Engineer: A histidine sits beside a proline in a loop of our target, a DUF3888 domain-containing protein from Bacillales. The binder is a nanobody, and both chains are numbered sequentially.

Target: MKKIIIFVLTTLLFSQPVHATESKTECDLMKRAFIEAMLDKIGNAVRINGTNRLWYRGVEEILDVSRPDPRKLTHFNVTIRVQTFAGPHNPPYALETMTIKLPEGEVINYNIKWLKP

Starting nanobody: QVQLVESGGGLVQAGGSLRLSCAASGNITSNNYLGWYRQTPGSQRELVATIAGFVSASAGNTNYVDSVKGRFTISGDNAKNTVYLQMSSLKPEDTAVYYCNLMQFYLSRGYVESYWGQGTQVTVSS

Predicted structure:
């Protein structure tokens, strides 16, 4: 009887989720990989829906990822923000925030915040 | 990947001269823009001079902040992938860490990659 109880407790202790620490580093890499896969959609959104200005690589932000219909496991709204500028080293800068519907690729919201010089 | 290495900083008397160098290596494309920035403790990094590519200086391809016009000259050497900042008539106010920046433009894709060097200290004594 004592050996059976000890075995059950050991099994329960090993069932704890382990990915909290690993998930931060892996999550950062997944975010960067996702942005790399999205470059054409981001660029088209800035060109068509936004200012049509150049935007900086490496400082893109994923602000939100949601499932607008929880019954559709393959459909997402992704909100991404980039910084744009008028020319090399030239203000005014802007933050351009886009919401892209996946997998369709439609831009369903776009906002521009101009930064003070 | 692009790496930038600044050199040529140091201590100099007011009125003196220094030449900073920024050697670029790695996958450098043909559509780029170079600049020198400087920063003092507690302040934001400020633009000093820019040049469109690793080319000889001209009025059409360079720009300077007003406080250094006539005293500083930015220039490039395409064969060495190097840009220079020739500083003359130095003032104590020019004391700062000087940083090189390279921007690579991907115009068909609509984005820019930006790279920085480690910085080189310039100290101008009274």
């Amino acid at each position: 009887m004592k050996k059976i109880i000890i075995f059950v407790l050991t099994t329960l202790l090993f069932s704890q989720p382990v990915h909290a620490t690993e998930s931060k580093t892996e999550c950062d890499l997944m975010k960067r990989a996702f942005i790399e896969a999205m470059l054409d959609k981001i660029g088209n959104a800035v060109r068509i829906n936004g200012t049509n200005r150049l935007w900086y690589r490496g400082v893109e932000e994923i602000l939100d990822v949601s499932r607008p219909d929880p019954r559709k496991l393959t459909h997402f709204n992704v909100t991404i923000r980039v910084q744009t500028f008028a020319g090399p080293h030239n203000p005014p800068y802007a933050l351009e925030t886009m919401t892209i519907k996946l997998p369709e690729g439609e831009v369903i919201n776009y906002n521009i915040k101009w930064l003070k010089p | 990947q692009v790496q930038l290495v600044e050199s040529g900083g140091g201590l100099v008397q007011a009125g003196g001269s220094l030449r900073l160098s920024c050697a670029a290596s790695g996958n450098i494309t043909s559509n780029n823009y170079l600049g020198w920035y400087r920063q003092t403790p507690g302040s934001q990094r400020e633009l000093v001079a820019t040049i469109a590519g690793f080319v000889s200086a001209s009025a059409g391809n360079t720009n300077y902040v007003d406080s250094v016009k006539g005293r500083f000259t930015i220039s490039g050497d395409n064969a060495k992938n190097t840009v220079y900042l020739q500083m003359s008539s130095l003032k104590p106010e020019d004391t700062a860490v000087y940083y090189c920046n390279l921007m690579q433009f991907y115009l068909s894709r609509g984005y820019v990659e930006s790279y920085w060097g480690q910085g080189t200290q310039v100290t101008v004594s009274s």

How do they meet?

Analyst: All structures and binding effects here are computed, with no experimental measurement behind them. That histidine, the target's His89, hydrogen-bonds to the binder's framework Tyr37 and touches Thr50 in CDR2. CDR3 covers the target's Leu54, Tyr56 and Phe85 and pairs its backbone with Trp55 and Arg57.

Engineer: This design is our template, replaced whenever a round improves on it. What does M103W do?

Analyst: The variant is expected to be a much weaker binder. Met103 in CDR3 nestles among the target's Tyr56, Phe85, Pro88 and His89, whereas tryptophan yields no reliable model of the complex. Its rigid double ring is probably too large for that space.

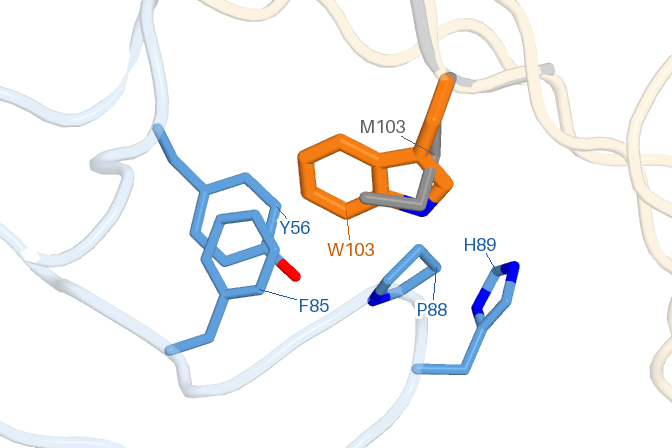
M103W overlaid on the template's pose near Tyr56, Phe85, Pro88 and His89, with the old side chain gray, the new one orange and target residues blue. In every panel, a dashed line is a polar contact in that particular model; some don't hold up in repeat predictions, and the text doesn't count them.

Engineer: How about L34V/M103E?

Analyst: This pair is expected to give a stronger binder and becomes the template. Glu103 gives up methionine's contacts with Phe85 and Pro88 but hydrogen-bonds to the target's Tyr56 and His89 backbone. In CDR1, Val34 grazes His89, where leucine had no consistent contact. The binder's Tyr33 and Gly35 gain backbone hydrogen bonds to His89, and Asn101 now touches it. Polar partners seem to suit this loop, though neither edit can be credited alone.

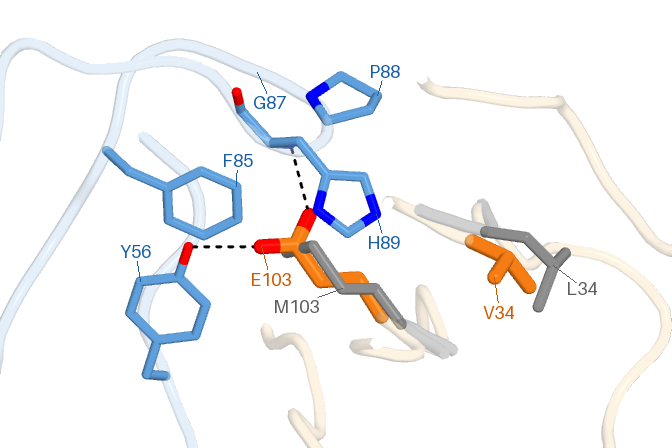
L34V/M103E with the target's Tyr56, Phe85, Pro88 and His89.

Engineer: What happens with G110S?

Analyst: It is expected to be a weaker binder. Serine at this CDR3 position keeps glycine's backbone hydrogen bond to the target's Trp55 but adds nothing. The binder's Leu107 loses contact with Leu54 and its Tyr37 rests less closely on His89, perhaps through a small shift in fit.

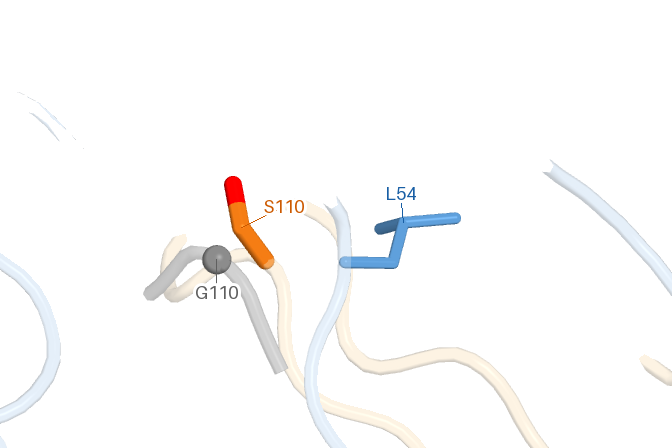
G110S beside the target's Leu54.

Engineer: And Y33D/Y111K?

Analyst: A much weaker binder is expected, and its placement is uncertain. Tyr33 in CDR1 lies against the target's Pro88, while Tyr111 in CDR3 contacts Leu39, Trp55 and Arg57. Both rings give way to charges, and lysine may repel Arg57, but either edit could be responsible.

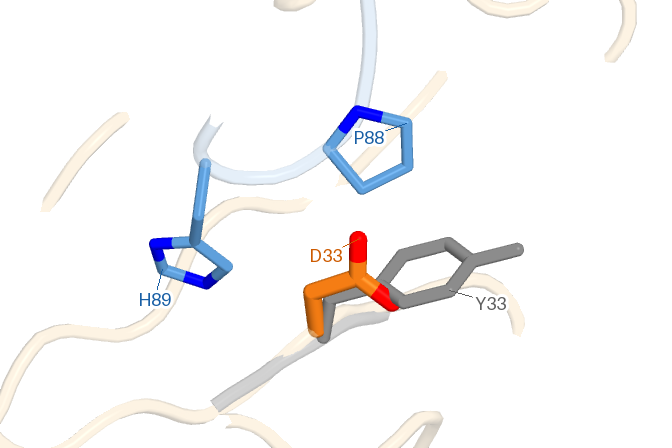
Y33D overlaid on the template's pose near the target's Pro88 and His89.

Engineer: What about Y111N alone?

Analyst: That is expected to be a far weaker binder, with no dependable docking. Asparagine is neutral, so the likely problem is losing the broad ring that covers the target's Leu39, Trp55 and Arg57.

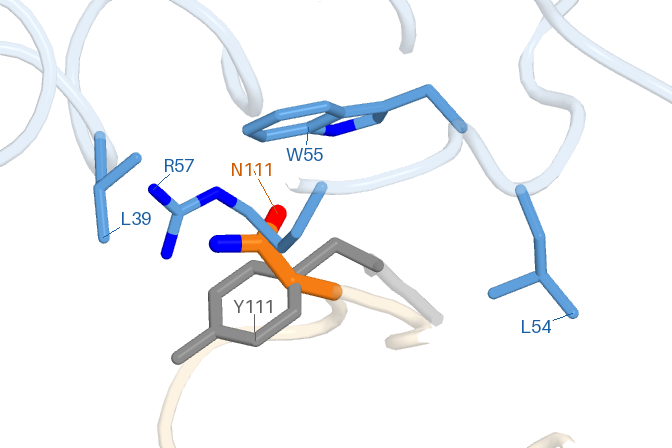
Y111N overlaid on the template's pose near the target's Leu39, Trp55 and Arg57.

Engineer: How does R109T fare?

Analyst: We expect a much weaker binder. Arg109 in CDR3 forms a salt bridge with Asp40 on a target helix, and the threonine variant finds no convincing position. Short and uncharged, threonine presumably cannot replace that link.

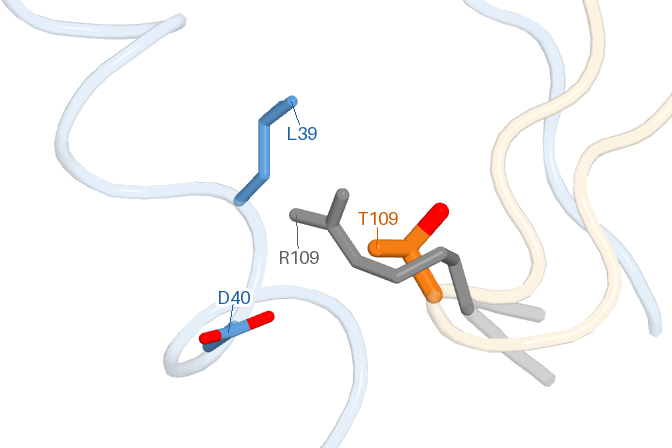
R109T overlaid on the template's pose near the target's Leu39 and Asp40.

Engineer: What comes of G110F?

Analyst: Phenylalanine is expected to make a far weaker binder, with no trustworthy arrangement of the complex. Gly110 brings its backbone right up to the target's Trp55, and a large ring may obstruct that approach.

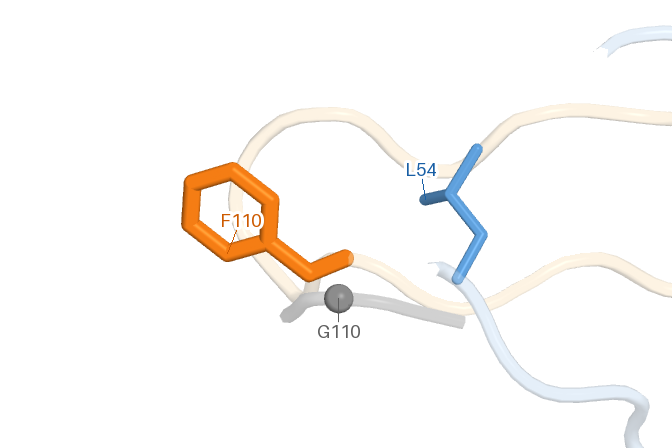
G110F beside the target's Leu54.

Engineer: And Y111D?

Analyst: This is expected to be a much weaker binder, and no clear binding mode emerges. Aspartate could in principle attract the target's Arg57, but that apparently cannot make up for tyrosine's coverage of Leu39 and Trp55.

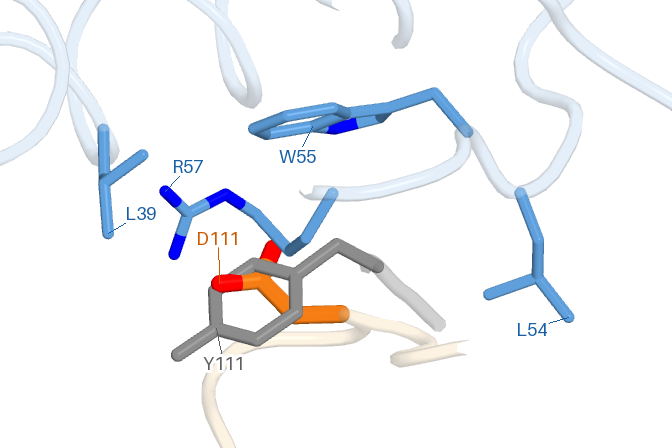
Y111D overlaid on the template's pose near the target's Leu39, Trp55 and Arg57.

Engineer: What does G110V give?

Analyst: A far weaker binder is expected, again without a reliable complex. Valine branches right next to the backbone, so it may crowd the spot where glycine pairs with the target's Trp55.

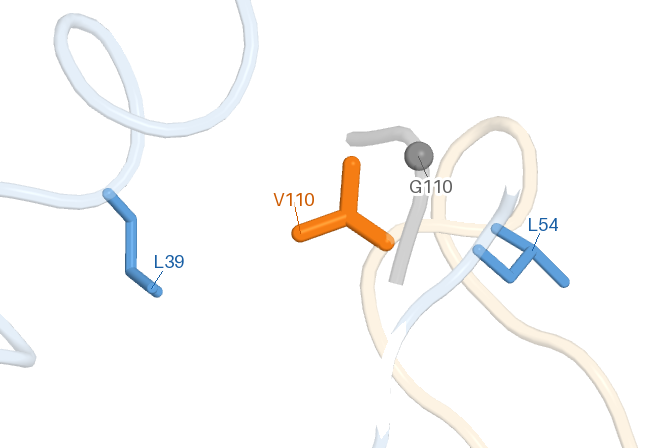
G110V near the target's Leu39 and Leu54.

Engineer: How about E113D?

Analyst: It is expected to be a stronger binder, and the template takes it on. Glu113 in CDR3 merely rests against the target's Arg57, whereas Asp113 forms a salt bridge with it. The binder's Tyr111 also gains a hydrogen bond to Arg57. The charge is unchanged, so the shorter side chain probably positions it better.

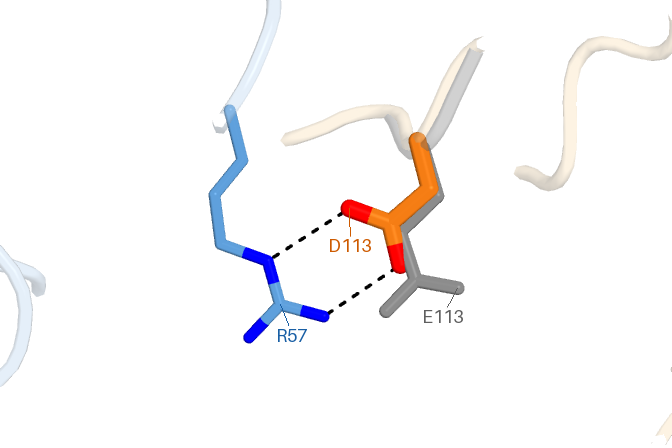
E113D at the target's Arg57, with the old binder overlaid on the new pose.

Engineer: What happens with G35E/Y115L?

Analyst: Together they are expected to make a weaker binder. Glu35 in CDR1 touches and hydrogen-bonds to the target's His89, replacing glycine's backbone bond. However, the binder's Tyr33 and Tyr37 lose their hydrogen bonds to His89, and framework Leu47 loses contact with it. Glutamate may disturb the histidine's seat. Position 115 in CDR3 has no consistent target contact either way, yet an indirect effect remains possible.

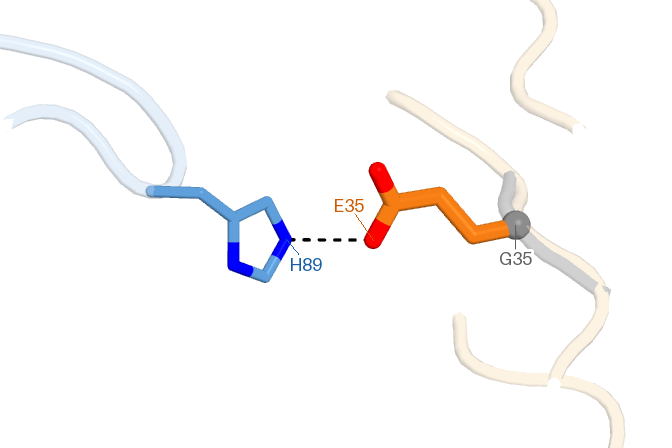
G35E at the target's His89, with the old binder overlaid on the new pose.

Engineer: And G110S on the current template?

Analyst: Here it is expected to be a stronger binder, so the template gains Ser110. Serine keeps the backbone bond to the target's Trp55 and adds a second hydrogen bond to it, although the binder's Leu107 leaves Leu54 and Tyr111 loses its hydrogen bond to Arg57. Only Asp113 distinguishes this from the earlier serine variant. It may settle the loop so that serine can reach its partner, which suggests an edit's value depends on its neighbours.

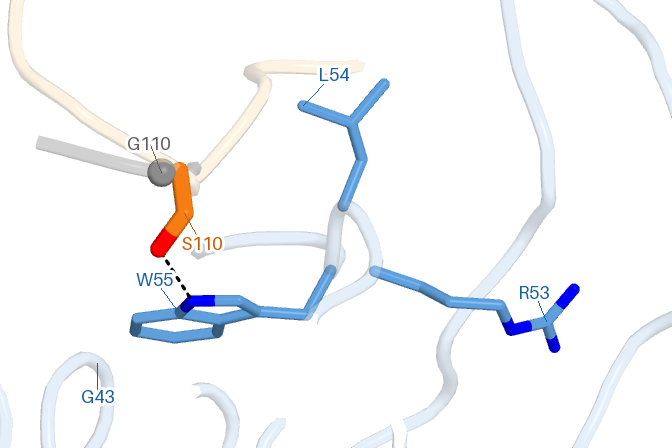
G110S among the target's Gly43, Arg53, Leu54 and Trp55.

Engineer: What does V112Y do?

Analyst: It is expected to be a much weaker binder, with no dependable placement. Val112 in CDR3 fits against the target's Leu54, Tyr56 and Phe85 while its backbone bonds to Trp55 and Arg57. Tyrosine probably overfills the space and pries that pairing apart.

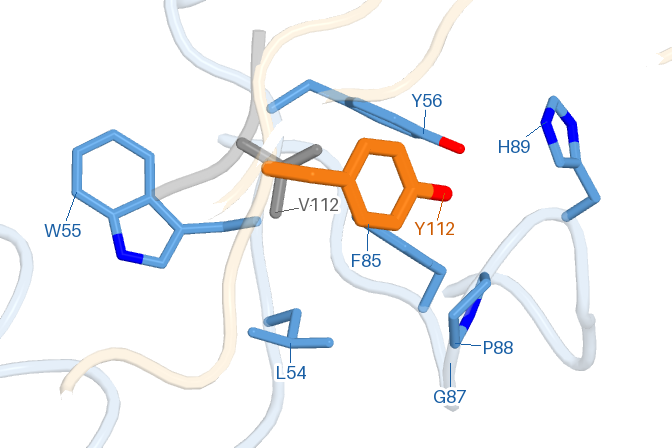
V112Y overlaid on the template's pose near the target's Leu54, Trp55, Tyr56 and Phe85.

Engineer: How does R109Y/Y111F fare?

Analyst: We expect a far weaker binder. Tyr109 touches the target's Asp40 and gains a backbone hydrogen bond to Trp55, but the salt bridge disappears, as does Ser110's extra bond to Trp55. Phe111 keeps tyrosine's contacts with Leu39, Trp55 and Arg57. Losing the charge at 109 would fit the threonine result, though this round cannot separate the two edits.

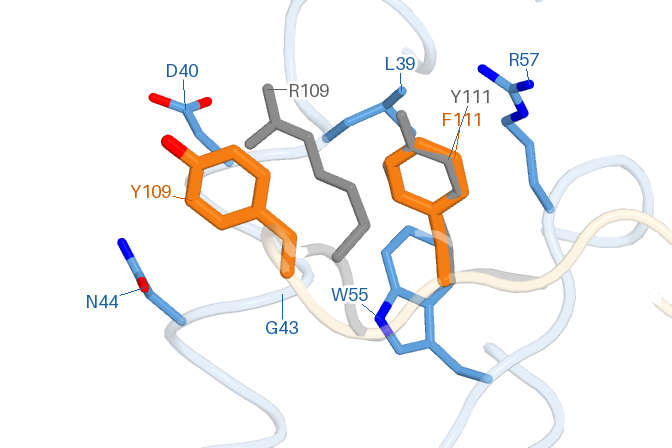
R109Y/Y111F with the target's Leu39, Asp40, Trp55 and Arg57.

Engineer: And N101Y?

Analyst: A much weaker binder is expected. Asn101 in CDR3 sits against the target's His89, and with tyrosine the complex cannot be modelled reliably. The ring likely takes up room the histidine needs.

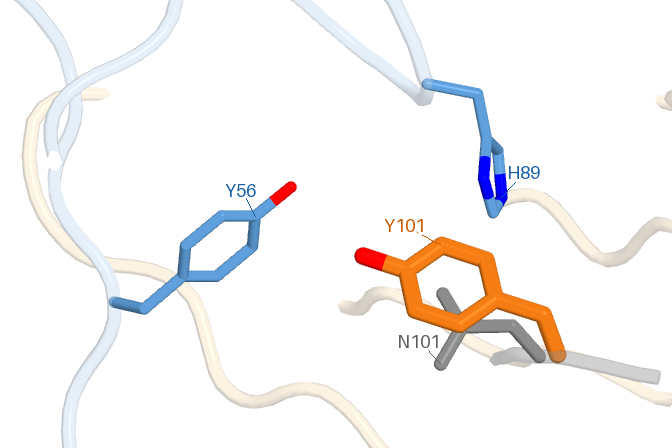
N101Y overlaid on the template's pose near the target's Tyr56 and His89.

Engineer: Which design comes out best?

Analyst: The one carrying L34V/M103E/G110S/E113D. It is expected to be a much stronger binder than the start, and its interface is predicted with confidence.

Final nanobody: QVQLVESGGGLVQAGGSLRLSCAASGNITSNNYVGWYRQTPGSQRELVATIAGFVSASAGNTNYVDSVKGRFTISGDNAKNTVYLQMSSLKPEDTAVYYCNLEQFYLSRSYVDSYWGQGTQVTVSS

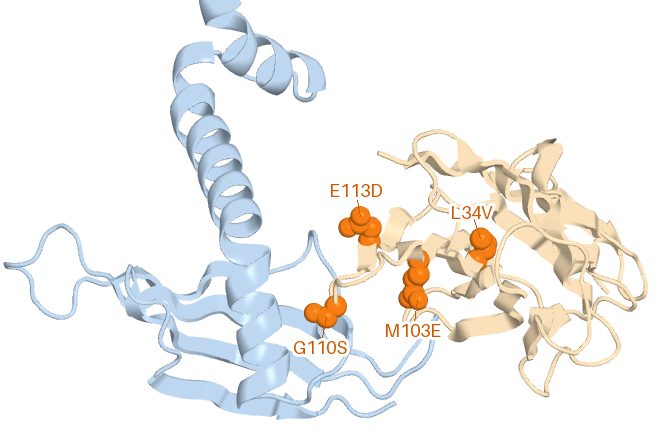
The final complex, with the target pale blue, the binder pale orange and the side chains changed from the start as orange spheres.

Engineer: What does this target want from a binder?

Analyst: The predictions favor a snug, partly polar cradle for the target's His89. The binder's Tyr33 and Gly35 offer backbone hydrogen bonds, Tyr37 adds another bond, and Leu47, Thr50 and Asn101 line the space. Glu103, favored in combination with Val34, links the target's Tyr56 and His89.

They also favor CDR3 lying closely along the target's Trp55 to Arg57 stretch. That means a small residue at 110, preferably serine when Asp113 is present, an aromatic ring at 111 and a compact hydrophobic side chain at 112, with Phe105 covering the target's Leu54 and Pro88. Opposite charges flank this pairing: the binder's Arg109 meets Asp40, and its Asp113 meets Arg57.

The modelled results argue against large rings at 101, 103, 110 or 112, branching at 110, short polar residues at 111, loss of the positive charge at 109 and, more tentatively, glutamate at 35.